The target was a bacterial transcription regulator PadR N-terminal domain-containing protein.

Target sequence: MLSKTSIVIMGILTKGEKNAYDMLKVIDQMNMKYWLPIGATTLYETCLRLQKKGLIEDTGEAENKAVYCITDAGRKELKKTICDLFERVDYDSVWFCLAVIFSDVLTKKELEAEKKKRQAILDEYEAGTKANKEQMLAHKIPYSGICAIDRMIHIIEMEKETLRQL

Starting minibinder sequence: GLEAFVFNSPDFDPEFSAELTEEEQKQVFAFRIMDYEKAMGVSFTDAEVAELVEYLLREFRRRQ

Modelled complex:
Amino acid sequence: MLSKTSIVIMGILTKGEKNAYDMLKVIDQMNMKYWLPIGATTLYETCLRLQKKGLIEDTGEAENKAVYCITDAGRKELKKTICDLFERVDYDSVWFCLAVIFSDVLTKKELEAEKKKRQAILDEYEAGTKANKEQMLAHKIPYSGICAIDRMIHIIEMEKETLRQL
Amino acid sequence: GLEAFVFNSPDFDPEFSAELTEEEQKQVFAFRIMDYEKAMGVSFTDAEVAELVEYLLREFRRRQ
Repeated sequence: MLSKTSIVIMGILTKGEKNAYDMLKVIDQMNMKYWLPIGATTLYETCLRLQKKGLIEDTGEAENKAVYCITDAGRKELKKTICDLFERVDYDSVWFCLAVIFSDVLTKKELEAEKKKRQAILDEYEAGTKANKEQMLAHKIPYSGICAIDRMIHIIEMEKETLRQL
Repeated sequence: GLEAFVFNSPDFDPEFSAELTEEEQKQVFAFRIMDYEKAMGVSFTDAEVAELVEYLLREFRRRQ
């Protein structure tokens, strides 16, 4: 599966070809540093790795700085990754944030299908988590444990709201 | 300093770095200097960056 940095690079390149410096400017404008910091070195080395995999390529338009574009293989891999991220609830919420940000690589029909799949998973998780809370209350688990479960329920509810808005 | 920031970083991968062309290595070092500038709140001129890239490239070769 693509790394978080790879998803960002490839997602940016779906909107037009860019060199690494231009991509760094886009990332800065996205104000990502508090939830997904991407250093300049990591970005450029990831571009080199993606190029070796044939997912992006140098257009050859500039001699002194590579201008990258996403390939057909790259578009396919990105779309597959976005679909997989909708269909998987990860403890690391950054993954779903990236899926939402770059969800426009899906058609409207594809997106609605993925939203329904994720909604069903979230409904099941919420029901299970609420049932677990009832068991913990019955067994008089310390209040900090109840706070942690309540946080998990709130996270699930926020994801459902994101799906409704998307 | 810069040398430690580059070569002692947990993100530094000497095997991957050794597979790069010289031009790719120079570009990687230019970006590492950019990360250093941001982390330390300093600013280098283009001439200073060019000198530091050459220094880092020589130090990388020495460490191989």

All structures and binding outcomes here came from prediction, and none were measured.

The first variant was F16L, in the binder's second helix, where the phenylalanine rested against target E45, L48 and R49. The swap was predicted to weaken binding severely. The variant could not be placed on the target with confidence, so its contacts were unknown. Leucine is hydrophobic too, but it may have been too small to replace the ring.

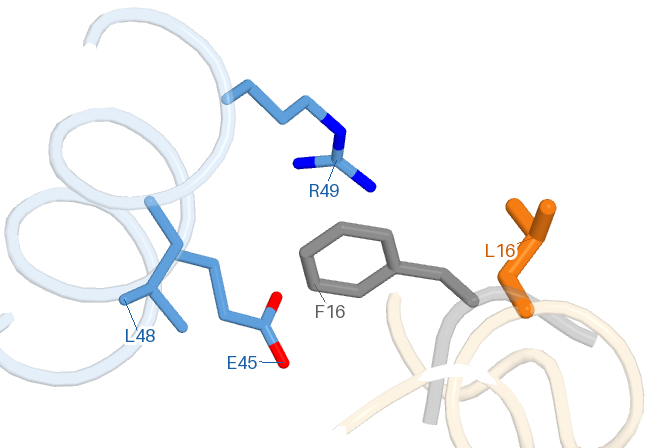
F16L laid onto the earlier design's pose near target E45, L48 and R49, with the old side chain gray, the new one orange and target residues blue. In every panel, a dashed line is a polar contact in that particular model; a bond that most other predictions lack is treated as absent in the text.

V28S changed a valine in the binder's third helix that touched target Y44 and E45. Predicted affinity increased, and this variant became the parent sequence. Serine kept the contact with Y44 and formed a hydrogen bond to E45. A small hydroxyl side chain probably suited the neighboring carboxylate better than valine's methyl groups had.

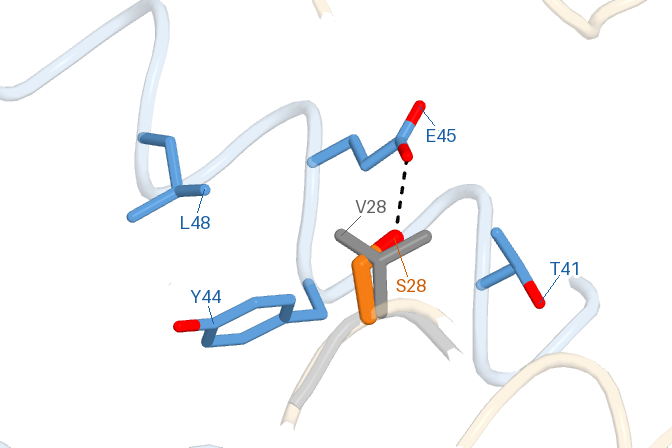
V28S with target T41, Y44, E45 and L48.

F31Y added a hydroxyl to a third-helix ring that lay among target A20, Y21, L24, A40 and Y44, while its backbone hydrogen-bonded to T41. Predicted binding was essentially unchanged, and the parent sequence stayed. Tyrosine kept most of these contacts, trading packing against Y21 for a hydrogen bond to that residue's backbone. Binder Q27 lost a hydrogen bond to Y21, so gains and losses may have cancelled.

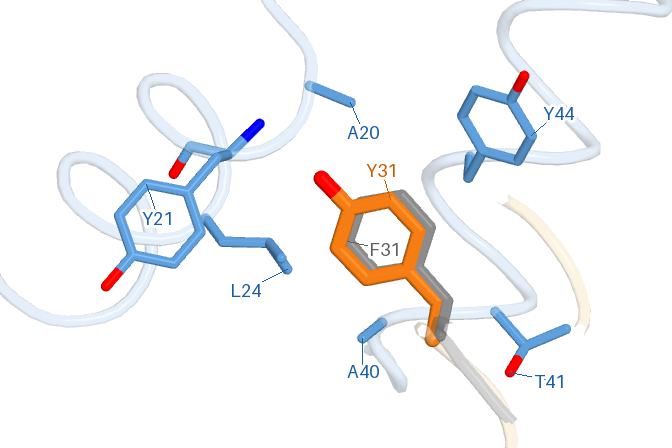
F31Y with target A20, Y21, L24, A40, T41 and Y44.

D35E lengthened an acidic side chain further along the same helix. The aspartate sat against target G39 and A40 and hydrogen-bonded to the backbone of A40 and T41, as well as to the T41 side chain. The swap was predicted to diminish binding. Glutamate kept those hydrogen bonds but left G39, while binder F31 lost its backbone bond to T41 and binder M34 lost touch with Y21. Fitting the extra methylene may have nudged the helix away.

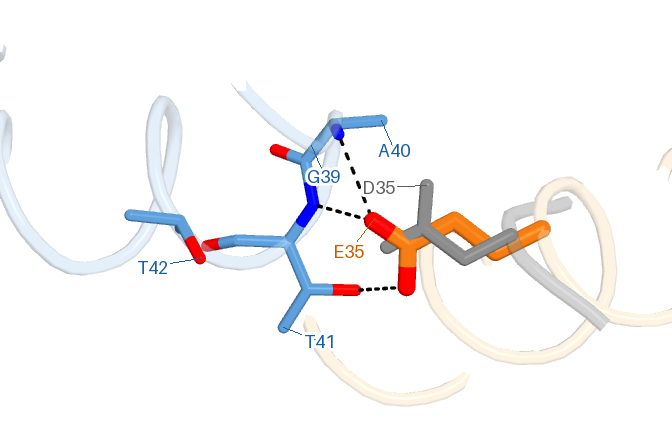
D35E with target G39, A40, T41 and T42.

Next came E24P, early in the binder's third helix, where the glutamate leaned on target L48. Predicted affinity decreased. Proline still touched L48, so the contacts did not explain the loss. Its rigid ring and missing backbone NH may have disturbed the local helix geometry.

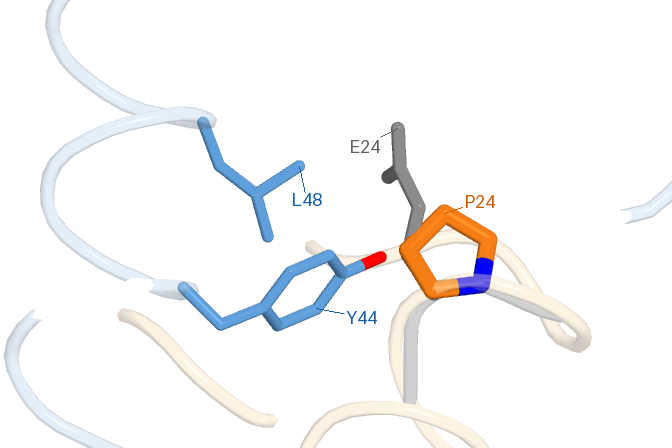
E24P with target Y44 and L48.

F31S put a small polar residue in place of the binder ring nestled among target A20, Y21, L24, A40 and Y44. A steep drop in affinity was predicted. Serine retained only the A40 contact and the backbone bond to T41. Binder M34 picked up contact with A40, but binder Q27 lost its bond to Y21. Most likely the swap left a largely hydrophobic pocket unfilled.

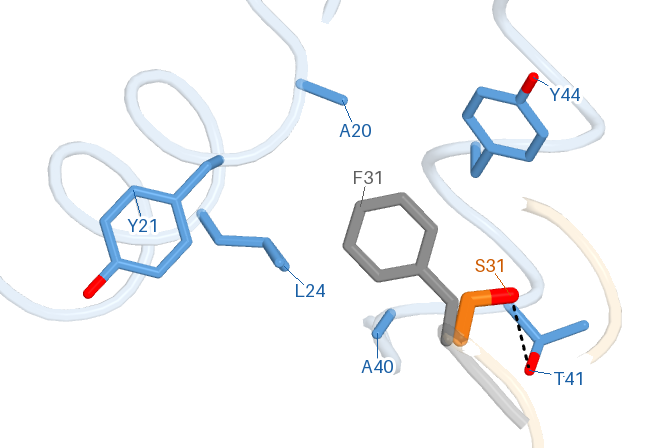
F31S with target A20, Y21, L24, A40, T41 and Y44.

F16L was tried again, now on the parent sequence carrying V28S, in which the phenylalanine still covered target E45, L48 and R49. Binding was predicted to weaken greatly. This time the contacts could be read: leucine touched only E45, and binder M34 gained contact with A40. The loss of L48 and R49 suggested that a broad ring was needed to span this stretch of target helix.

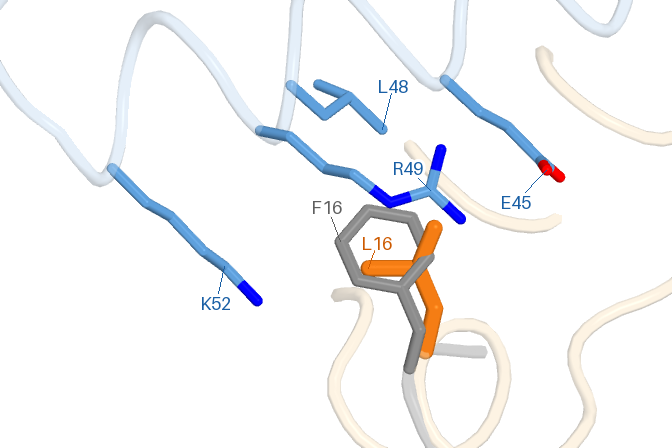
F16L with target E45, L48, R49 and K52.

S28R replaced the binder serine that touched target Y44 and hydrogen-bonded to E45. The modelled affinity decreased. Arginine contacted both residues and made a salt bridge with E45, but binder R32 lost its own bridge to that glutamate. The hydrogen bonds from binder Q27 to Y21 and from the binder F31 backbone to T41 also disappeared. The long side chain seemed to displace existing interactions in making its own.

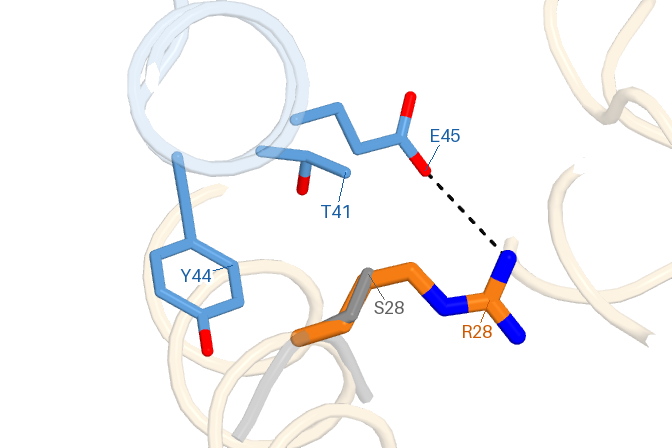
S28R with target T41, Y44 and E45.

F31E introduced a negative charge where the binder's phenylalanine met target A20, Y21, L24, A40 and Y44. This was predicted to diminish binding drastically, and no reliable bound arrangement emerged. Losing the ring and having to strip water from a carboxylate in a mostly nonpolar pocket were plausible causes.

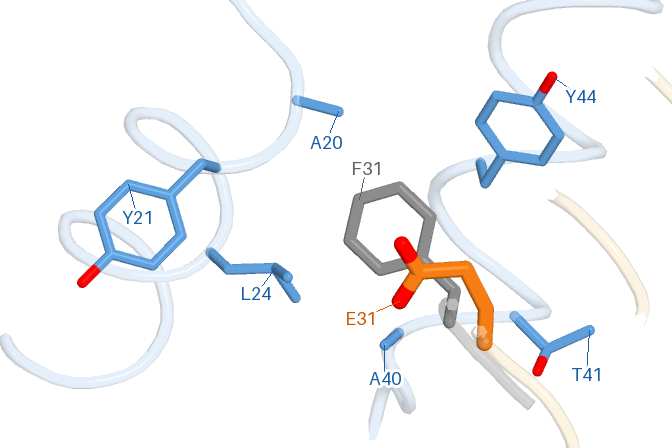
F31E with target A20, Y21, L24, A40, T41 and Y44.

With S28F, an aromatic ring took the place of the binder serine next to target Y44 and E45. Predicted affinity fell sharply. Phenylalanine lay against T41 and Y44 but could not hydrogen-bond to E45. Although binder M34 gained contact with A40, the binder lost both the F31 backbone bond to T41 and the R32 salt bridge to E45. The ring probably crowded a tight part of the interface.

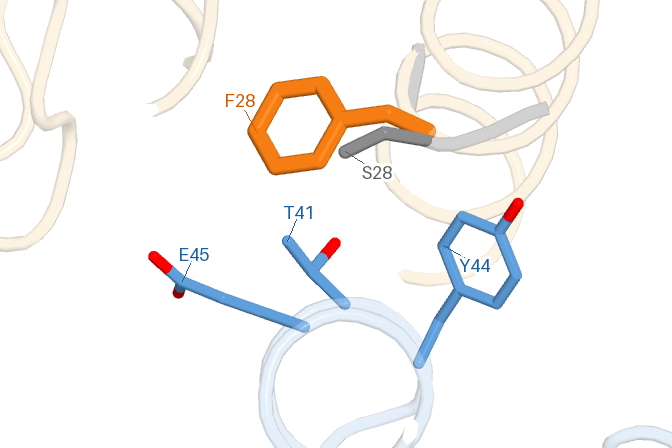
S28F with target T41, Y44 and E45.

R32M altered a third-helix arginine that touched target T41, hydrogen-bonded to it through the backbone and formed a salt bridge with E45. The swap was predicted to weaken binding. Methionine preserved the T41 interactions but, being uncharged, gave up the bridge. That pointed to the charge pair as a useful part of the interface.

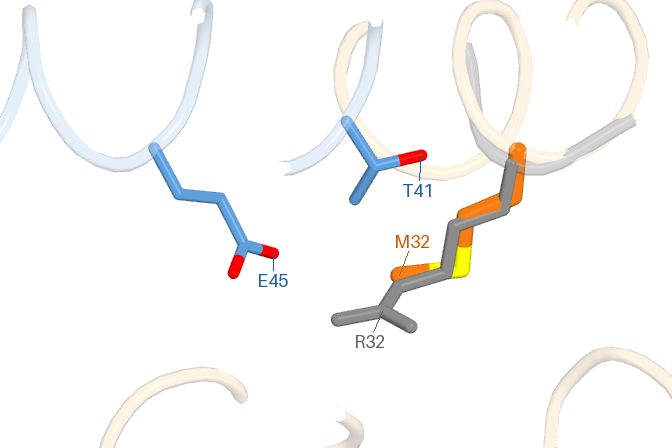
R32M with target T41 and E45.

E24Y exchanged the binder glutamate beside target L48 for a tyrosine. The prediction was for much weaker binding. Tyrosine still touched L48 and found no new partner, while binder Q27 lost its bond to Y21. That bond had also gone in F31Y with little effect, so the contacts hardly accounted for a drop this large. A bulky, stiff side chain may simply have fitted poorly.

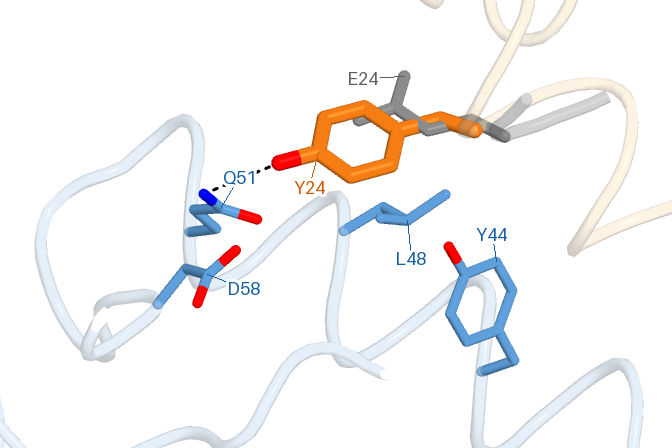
E24Y with target Y44, L48, Q51 and D58.

D35H swapped out the binder aspartate that lay against target G39 and A40 and hydrogen-bonded to A40 and T41. Predicted affinity decreased dramatically, and the variant's position on the target was too uncertain to interpret. Backbone NH groups at the start of a helix are good partners for a compact carboxylate, and a larger, mostly neutral imidazole probably could not fill that role.

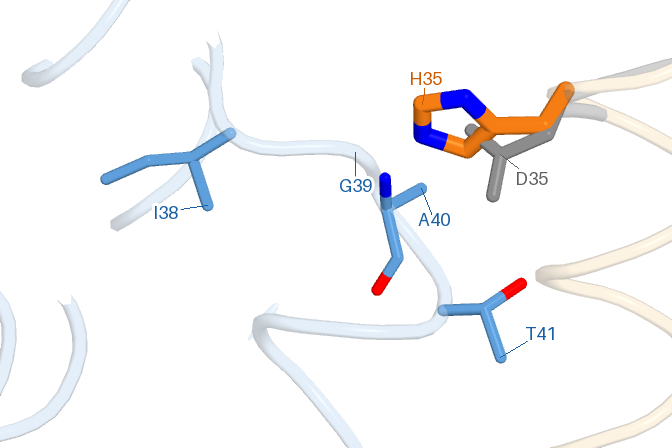
D35H laid onto the earlier design's pose near target I38, G39, A40 and T41.

S28K placed a lysine where the binder's serine touched target Y44 and hydrogen-bonded to E45. Binding was predicted to diminish greatly. Lysine reached T41, Y44 and E45 and formed a salt bridge with E45, at the expense of the binder's R32 bridge and F31 backbone bond to T41. Arginine, phenylalanine and lysine had each disrupted these same interactions, which suggested that position 28 had little room whatever the charge.

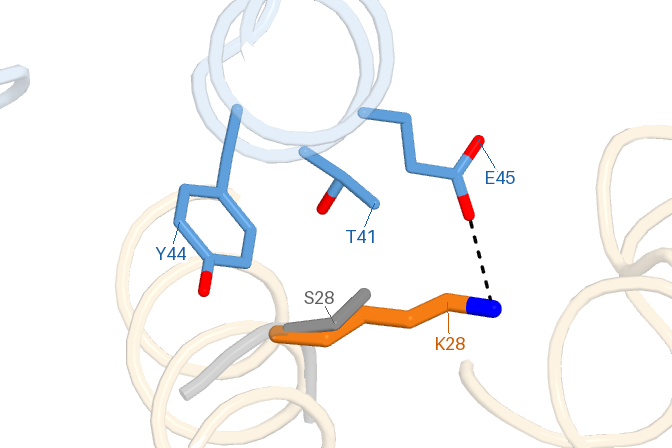
S28K with target T41, Y44 and E45.

S17T added a methyl group to a serine in the binder's second helix that only grazed target E45. The swap was predicted to boost binding, and it joined V28S in the parent sequence. Threonine's contact with E45 was just as marginal, so the contacts offered no explanation. It may have steadied the binder next to F16, though that was conjecture.

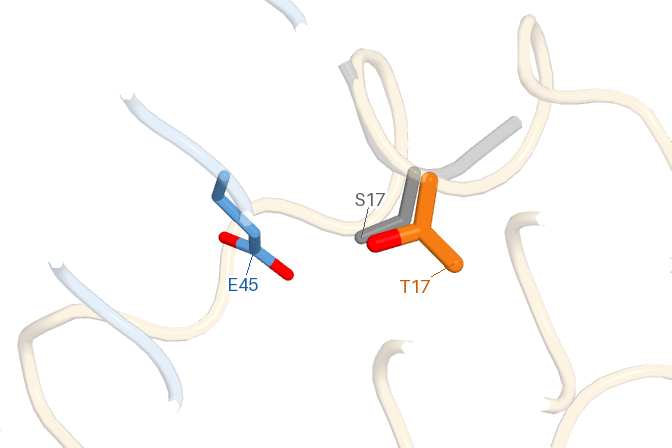
S17T with target E45.

D11N removed the charge from a binder loop residue in only faint contact with target T42 and E45. Predicted affinity held about level, and the swap was not kept. Asparagine remained on the fringe of the same residues, apparently too loosely engaged for the charge to matter.

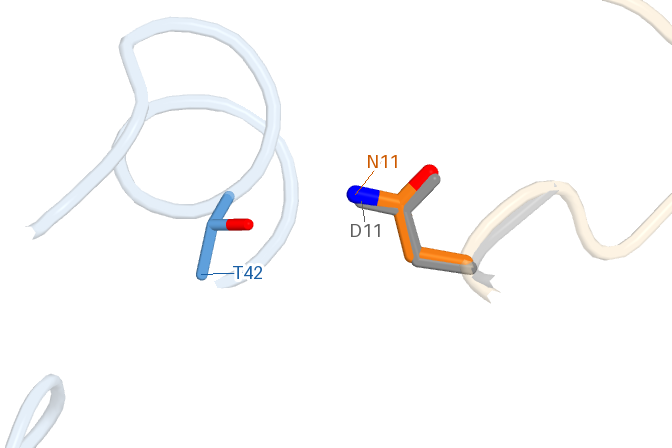
D11N with target T42.

E23N changed a glutamate early in the binder's third helix that just brushed target loop residues E63 and N64. No appreciable change in binding was predicted, so the parent sequence stood. Asparagine gained a hydrogen bond to the N64 backbone, while binder Q27 lost its bond to Y21. The new bond may have offset that loss, or both may have mattered little.

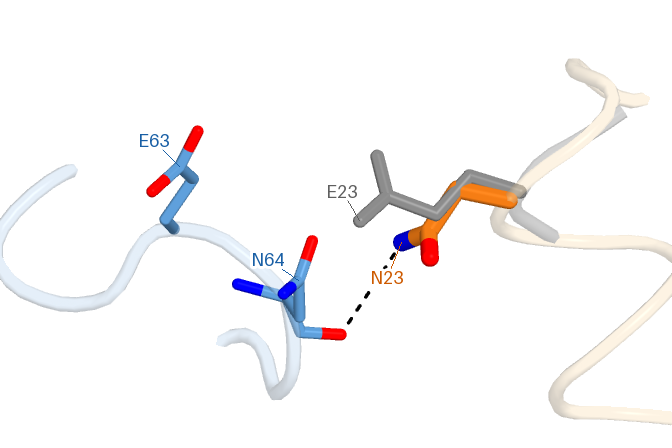
E23N with target E63 and N64.

D46E lay in the binder's fourth helix, where the aspartate had no consistent contact with the target. The computed affinity stayed about the same, and the swap was left out. Glutamate made no lasting contact either, as might be expected of a conservative change away from the interface.

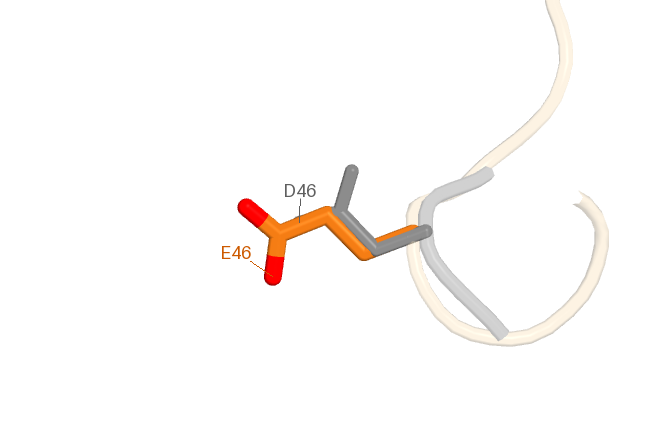
D46E, with no target residue close enough to be drawn.

E24Q turned the binder glutamate resting on target L48 into its neutral amide counterpart. Predicted binding neither strengthened nor weakened noticeably, and the parent sequence was retained. Glutamine kept the L48 contact. Taken with the proline and tyrosine variants, this suggested that shape and flexibility mattered more than charge at position 24.

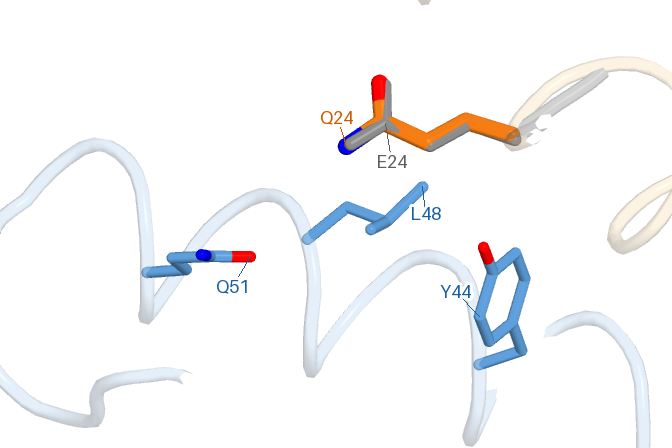
E24Q with target Y44, L48 and Q51.

The best design carried V28S and S17T. It had a confidently modelled interface and was predicted to bind far more strongly than the starting minibinder.

Final sequence: GLEAFVFNSPDFDPEFTAELTEEEQKQSFAFRIMDYEKAMGVSFTDAEVAELVEYLLREFRRRQ

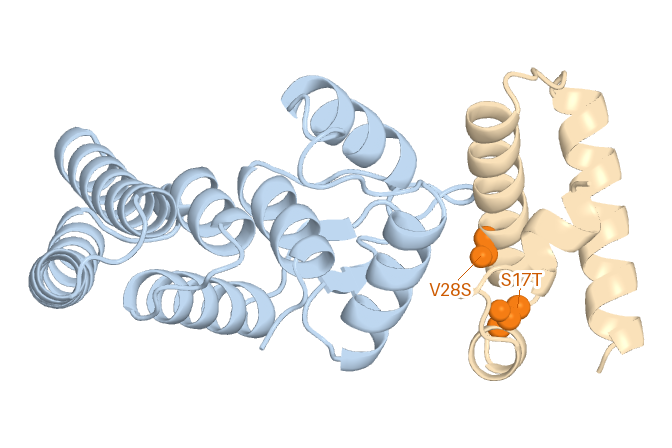
The final complex, with the target pale blue, the binder pale orange and the side chains that differ from the start as orange spheres.

Overall, the predictions favored a binder anchored by aromatic rings and a short acid. Binder position 16 needed phenylalanine across target E45, L48 and R49, where leucine fell short. Position 31 needed phenylalanine or tyrosine in the pocket formed by target A20, Y21, L24, A40 and Y44. Position 35 was best served by aspartate, hydrogen-bonding to target A40 and T41.

Around target E45, the predictions favored a small serine at binder position 28 together with arginine at 32. Threonine was preferred to serine at 17, for reasons that remained unclear, and position 24 accepted glutamate or glutamine against target L48. The final model also paired binder D13 with target R49 and binder E19 with target K52, with further contacts from binder L20, Q27 and M34, but none of these positions was varied.

The swaps to avoid, by these predictions, were serine or glutamate at binder position 31, larger side chains at 35, long or bulky residues at 28, loss of the positive charge at 32, and proline or tyrosine at 24. A new salt bridge or hydrogen bond brought no predicted benefit when it came at the cost of neighboring interactions.